The target is the flagellar protein FliS from Desulfofervidus auxilii: MLKVYRNVQIETADRLQIVILLYEGAIEFIKKAQDCIKNKDIPAKNLYVSKAQDIILTLNDTLNMKAGGEIAQNLRRLYLFMNRYLLECSFQNNEKKLERLIKMLKRLKEAWVAIRKPKLSPSA

The starting nanobody, numbered sequentially along its chain, is: EVQLVESGGGLVQTGDSLRLSCAASGSILFPLAMAWFRQAPGKQRELVARVFINGTRNYADFAKVRFTISRDTAKQTVYLQMSSLRPEDTAVYYCAVITVDEDYWGQGTQVTVSS

Modelled complex:
Amino acid sequence: MLKVYRNVQIETADRLQIVILLYEGAIEFIKKAQDCIKNKDIPAKNLYVSKAQDIILTLNDTLNMKAGGEIAQNLRRLYLFMNRYLLECSFQNNEKKLERLIKMLKRLKEAWVAIRKPKLSPSA
Amino acid sequence: EVQLVESGGGLVQTGDSLRLSCAASGSILFPLAMAWFRQAPGKQRELVARVFINGTRNYADFAKVRFTISRDTAKQTVYLQMSSLRPEDTAVYYCAVITVDEDYWGQGTQVTVSS
């Protein structure tokens, strides 16, 4: 499945939708890892952390480093940081620190959503 | 370390134009957008416009026709060109840098539109 996505030439708004769905998946797996830490289910925590890492690696692999310039380079650095941070939090079994990662992913997802739908949400 | 300085506010008359500027200094890690917000007395702070690092622009409905946001990426500066100003545009206008982690805010610049 992931190899099929990497080989698909997506040049439309559908590419942004796939990215948004990947963010949603990563967030969901990290939340499940948080619950596993709270329940002391370390094998399940490791599984969900691994699934979240696979998604972040997929996001990194979809970057167009040749055409994307400084924005792509910044996103690559951010994704590498997120993977390192996720591993650190997992090693420490620190579900509270995982909340920072969830916040970062949500904020980044919202930026992608806003780019695809330029009309702003109703008043705060 | 990070500082945002707004300028260009003031007292103007209905129908006038005004250009706000905001310069960011310091190292900002993983920026997503620069934005203008406003807050009138007794009201909630509201988004006016934002420009993402890829150049995409979002506007509040009240700003779509009359306001234009632009960015000078080399200087880390964002501008808000306001045209056909009305008394309801009277507010403190705040510059913001939106990042993946936290937002940075300026102290605000007053815009007052007299009838």

Nothing here was assayed; all structures and effects on binding are model predictions.

## Variant 1: F30D, Y59P, I98M and D103I

When F30D, Y59P, I98M and D103I are modeled together, the complex is destabilized. The substitutions span all three binder CDRs. Neither this variant nor its parent, the starting design, can be placed reliably on FliS, so contacts cannot explain the difference. The parent is kept.

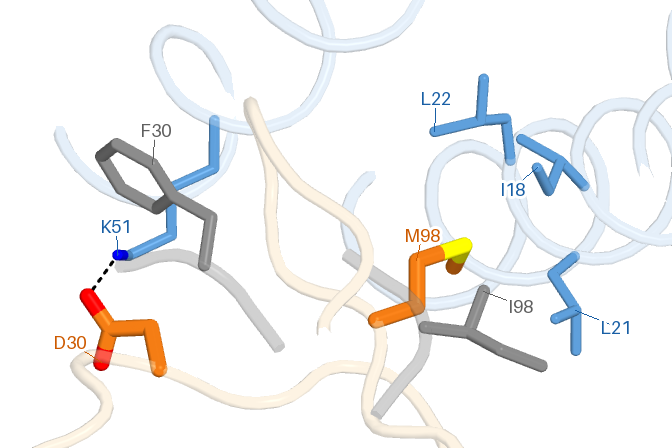
F30D and I98M near target I18, L21, L22 and K51, with the old binder laid onto the new pose (old side chains gray, new ones orange, target residues blue). Dashes in these pictures mark polar contacts in a single prediction; a bond that most other predictions lack is treated as absent in the text.

## Variant 2: V100L

Next to the parent, the V100L variant is predicted to bind worse. This CDR3 side chain stays hydrophobic but grows by one carbon and branches farther from the backbone. With both poses uncertain, the structural cause is unknown, and valine stays.

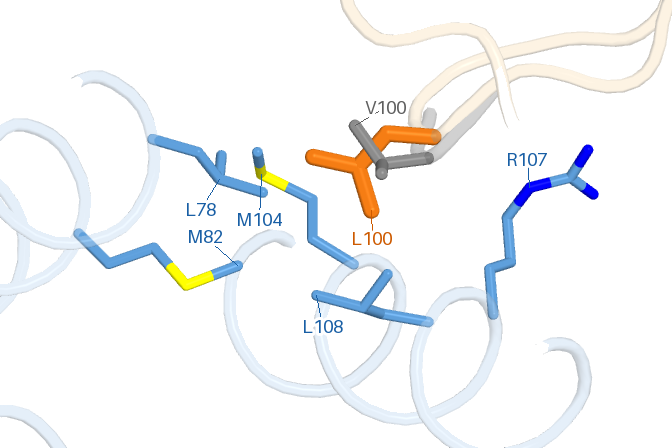
V100L with target L78, M82, M104, R107 and L108.

## Variant 3: F30L, N54Y, I98M and E102S

Bearing F30L, N54Y, I98M and E102S, the binder is expected to bind less strongly. CDR1 loses an aromatic ring, CDR2 gains one and CDR3 loses a negative charge. Again no dependable pose emerges, and the effects cannot be separated. The set is dropped.

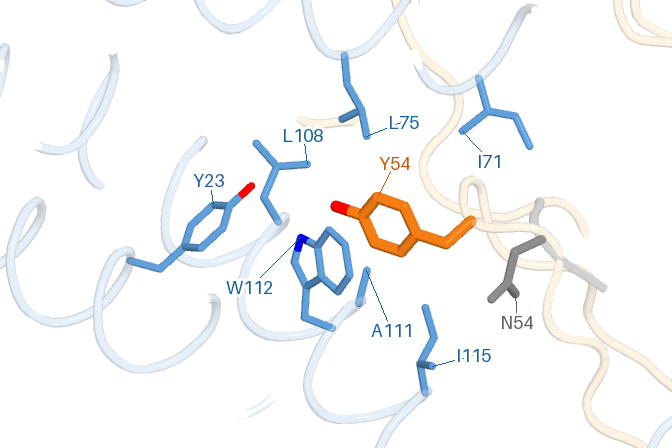
N54Y with target residues including I71, L75, W112 and I115.

## Variant 4: L29F

When L29F is modeled, the complex is stabilized. The parent had no well-defined placement, whereas binder F29, in CDR1, now rests against target F81 and M104. A broad, rigid ring suits aromatic and methionine neighbors and may anchor the loop better than leucine. This variant becomes the parent.

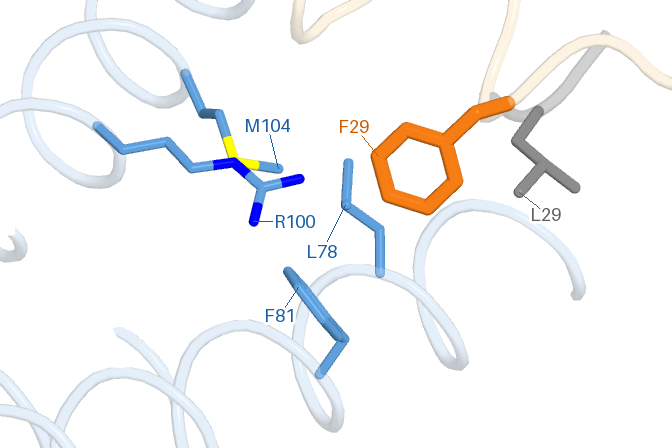
L29F with target L78, F81, R100 and M104.

## Variant 5: I53R

Compared with the parent, the I53R variant is predicted to bind far worse. Binder I53, in CDR2, lies against target I71; with arginine there, the pose becomes uncertain. A charged group is probably costly to bury against this nonpolar helical surface. Isoleucine is retained.

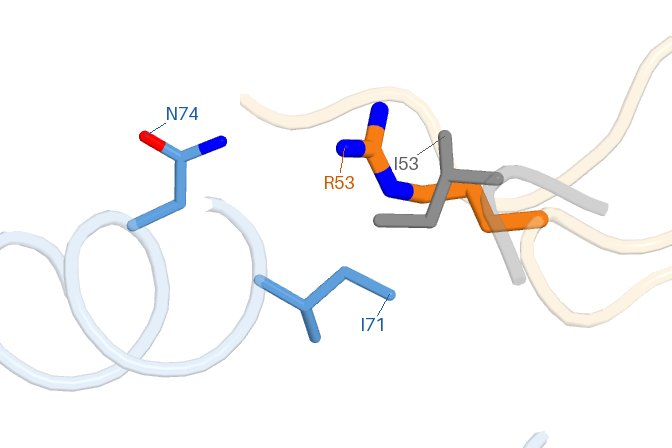
I53R with target I71 and N74.

## Variant 6: D103S

With D103S, the binder is expected to bind less strongly. In the parent, CDR3 residue D103 forms a salt bridge with target R107. Serine is shorter and uncharged, and the variant no longer docks convincingly, which suggests that the ion pair helps position the loop. Aspartate stays.

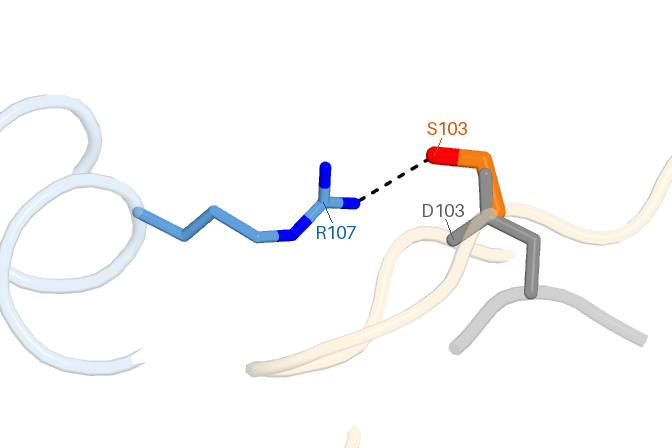
D103S with target R107.

## Variant 7: F29M, I53N, E102Q and D103Q

Modeling F29M, I53N, E102Q and D103Q together greatly destabilizes the complex and leaves its geometry unresolved. The binder gives up the ring that meets target F81 and M104, the hydrophobic side chain beside target I71, and two acids near target R107. Of those acids, D103 makes a salt bridge while E102 only grazes the arginine. Several of these losses could contribute, and the parent is kept.

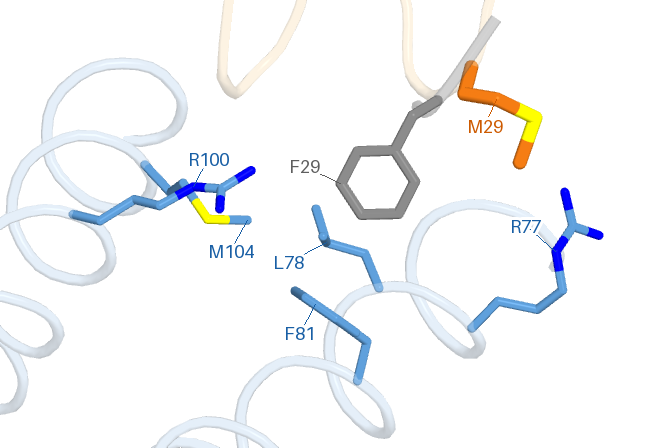
F29M with target R77, L78, F81, R100 and M104.

## Variant 8: T99N

Next to the parent, the T99N variant is predicted to bind about equally well. Both threonine and asparagine at this CDR3 position hydrogen-bond to target R107 through the backbone, which likely explains the tolerance. Binder F29 also picks up a contact with target L78, without evident benefit. T99N is not carried forward.

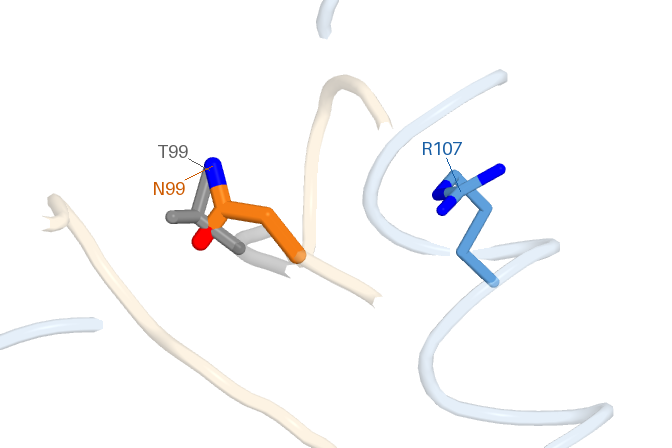
T99N with target R107.

## Variant 9: D101E

Bearing D101E, the binder is expected to bind more strongly. CDR3 residue D101 already makes a salt bridge with target R100 and a backbone hydrogen bond to target K103. Glutamate preserves both and also nestles against target R100 and M104. Its extra methylene appears to add packing without sacrificing the charge pairing. This variant is the new parent.

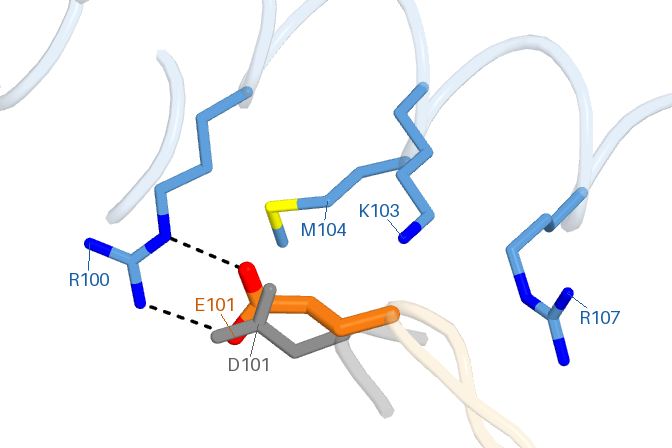
D101E with target R100, K103, M104 and R107.

## Variant 10: E101G

When E101G is modeled, the complex is strongly destabilized and has no reliable pose. Glycine can supply neither the salt bridge to target R100 nor the side-chain packing with target R100 and M104. Its flexibility may also loosen the backbone that bonds to target K103. Glutamate is retained.

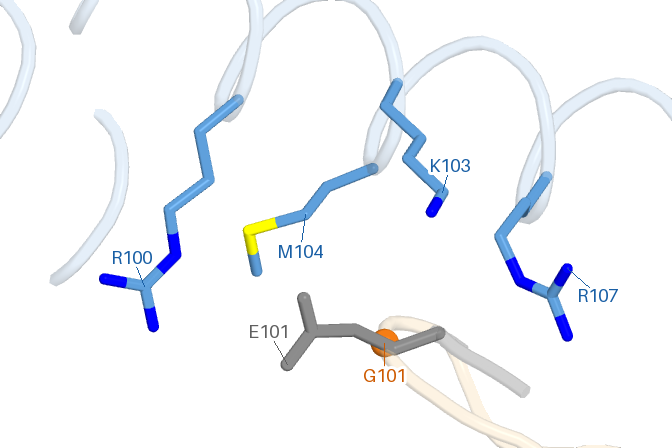
E101G with target R100, K103, M104 and R107.

## Variant 11: V100M

Relative to the parent, the V100M variant is predicted to bind far worse. Binder V100 sits against target M104 and L108, while its backbone hydrogen-bonds to target R107. With methionine, that arrangement is no longer predicted with confidence. Leucine was also unfavorable here, so the position may need a compact, β-branched residue rather than simply a hydrophobic one. Valine stays.

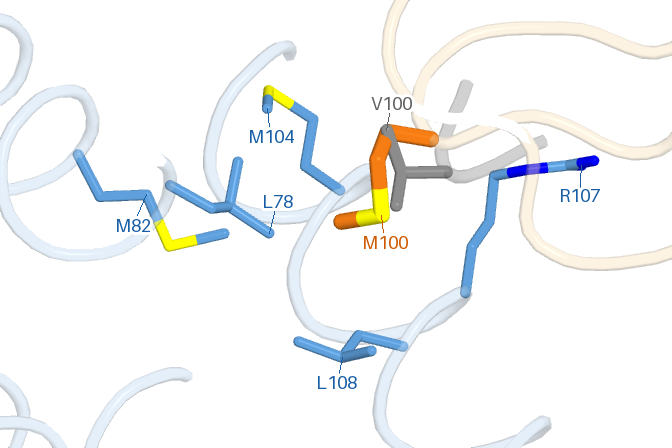
V100M with target L78, M82, M104, R107 and L108.

## Variant 12: I53F

With I53F, the binder is expected to bind more strongly. Where isoleucine reached only target I71, phenylalanine also meets target L108 and W112. Nearby, binder L32 gains a contact with target L108 as binder V100 loses its own. The larger ring probably fills this hydrophobic patch more fully, consistent with the poor showing of arginine. This variant becomes the parent.

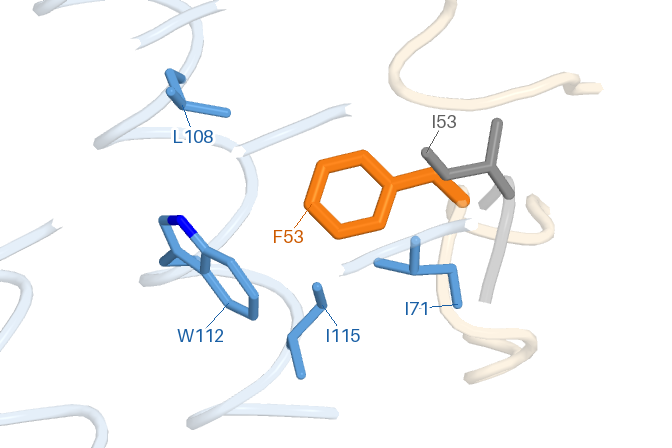
I53F with target I71, L108, W112 and I115.

## Variant 13: F29S, F53G, R57T and E101D

When F29S, F53G, R57T and E101D are modeled together, the complex is greatly destabilized and its placement becomes doubtful. The binder loses both F29, which in this parent lies against target L78 and M104, and F53, which covers target I71, L108 and W112. E101D reverses an earlier gain, while binder R57 had no stable contact to lose. Removing the rings is a plausible cause, though no substitution is isolated. None is kept.

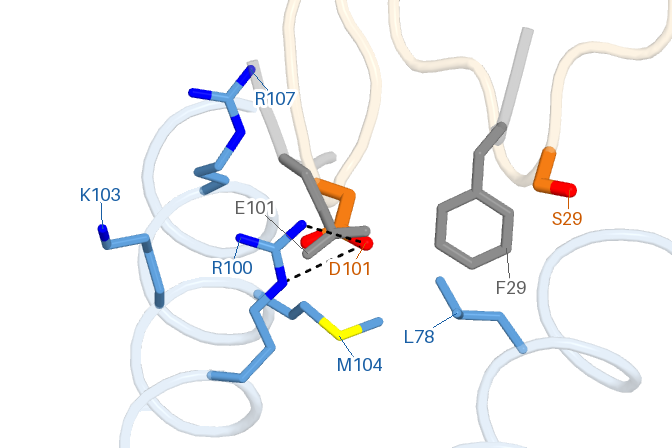
E101D and F29S with target L78, R100, K103, M104 and R107.

## Variant 14: F30L, L32I, F53L and Y59G

Next to the parent, the variant with F30L, L32I, F53L and Y59G is predicted to bind far worse. In the parent's CDR1, F30 contacts target N74, L75 and L78, and L32 contacts target R107, L108 and A111. In CDR2, F53 occupies its hydrophobic patch and Y59 merely brushes target L120. The variant finds no convincing pose although positions 30, 32 and 53 stay hydrophobic. Size and shape may therefore matter, although glycine could also disturb the binder's backbone. The set is dropped.

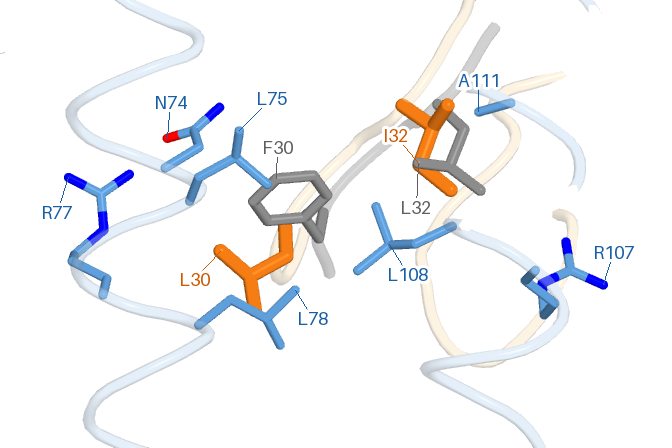
F30L and L32I with target residues including N74, L75, L78, R107, L108 and A111.

## Variant 15: R57T

Bearing R57T, the binder is expected to bind with essentially unchanged strength. This CDR2 arginine has no persistent contact with FliS, and threonine makes only a glancing one with target P118. The position appears peripheral, and the parent is kept.

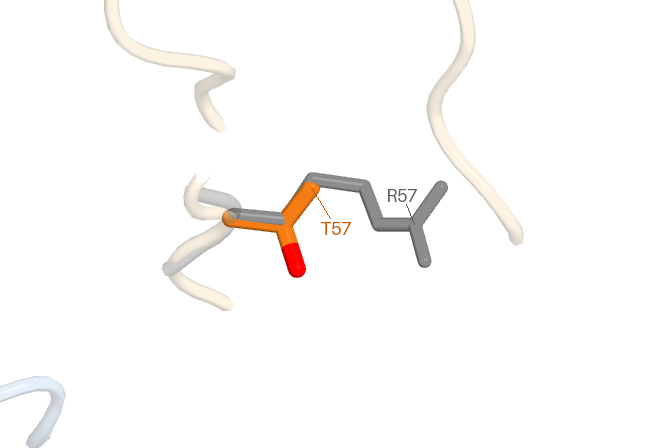
R57T, with no target residue close enough to be drawn.

## Variant 16: N54D, R57T, N58D and I98F

When N54D, R57T, N58D and I98F are modeled together, the complex is stabilized. Binder residue 54 lies against target I115 both before and after, residue 57 has no lasting contact, and CDR3 residue 98 remains in marginal contact with target R107. N58D actually removes a hydrogen bond to the backbone of target P118 and packing with target L120.

These contacts do not explain the gain. A more negative binder might suit this lysine- and arginine-rich target, but that is conjecture, particularly as R57T alone made little difference. All four substitutions are carried forward, with none individually credited.

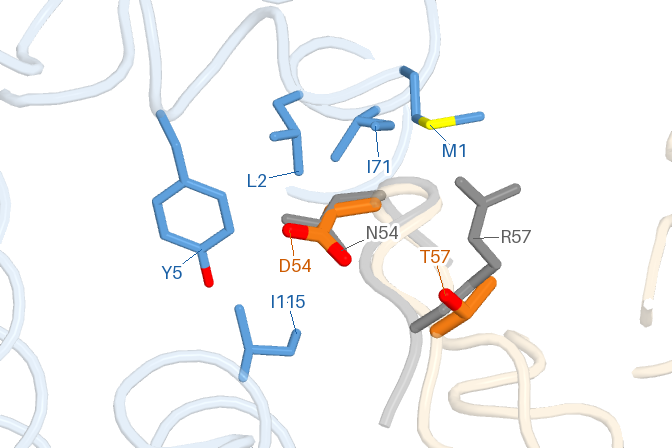
N54D and R57T with target M1, L2, Y5, I71 and I115.

## Final design

Variant 16 is the best design overall, combining L29F, I53F, N54D, R57T, N58D, I98F and D101E. It has a confidently modeled interface and is predicted to bind far better than the start.

Its sequence is: EVQLVESGGGLVQTGDSLRLSCAASGSIFFPLAMAWFRQAPGKQRELVARVFFDGTTDYADFAKVRFTISRDTAKQTVYLQMSSLRPEDTAVYYCAVFTVEEDYWGQGTQVTVSS

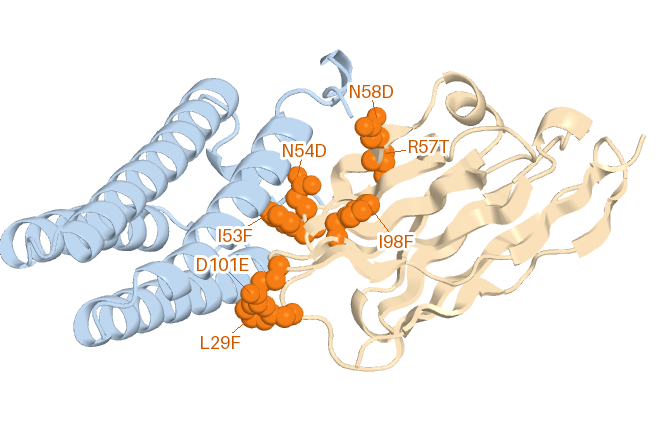
The whole final complex, with the target pale blue, the binder pale orange and side chains that differ from the start as orange spheres.

## What the predictions favor

The predictions favor a binder that covers the hydrophobic helical face of FliS and pairs acids with the neighboring arginines. Phenylalanine is preferred at binder position 29, against target L78 and M104, and at 53, which in the final design meets target I71, W112 and I115. Binder F30 and L32 extend the packing over target N74, L75, L78, R107, L108 and A111, though neither was changed alone. Binder F52, D54 and T56 gather around target I115.

In CDR3, the models favor compact valine at 100 beside target M104, glutamate at 101 for both packing and a salt bridge with target R100, and aspartate at 103 opposite target R107. The backbone of binder residues 99, 100 and 102 also hydrogen-bonds to target R107. Positions 57 and 99 each tolerate the one alternative tested alone.

The predictions argue against arginine at binder position 53, longer side chains at 100, loss of the acid at 101 or 103, and combinations that replace the interface rings with smaller residues.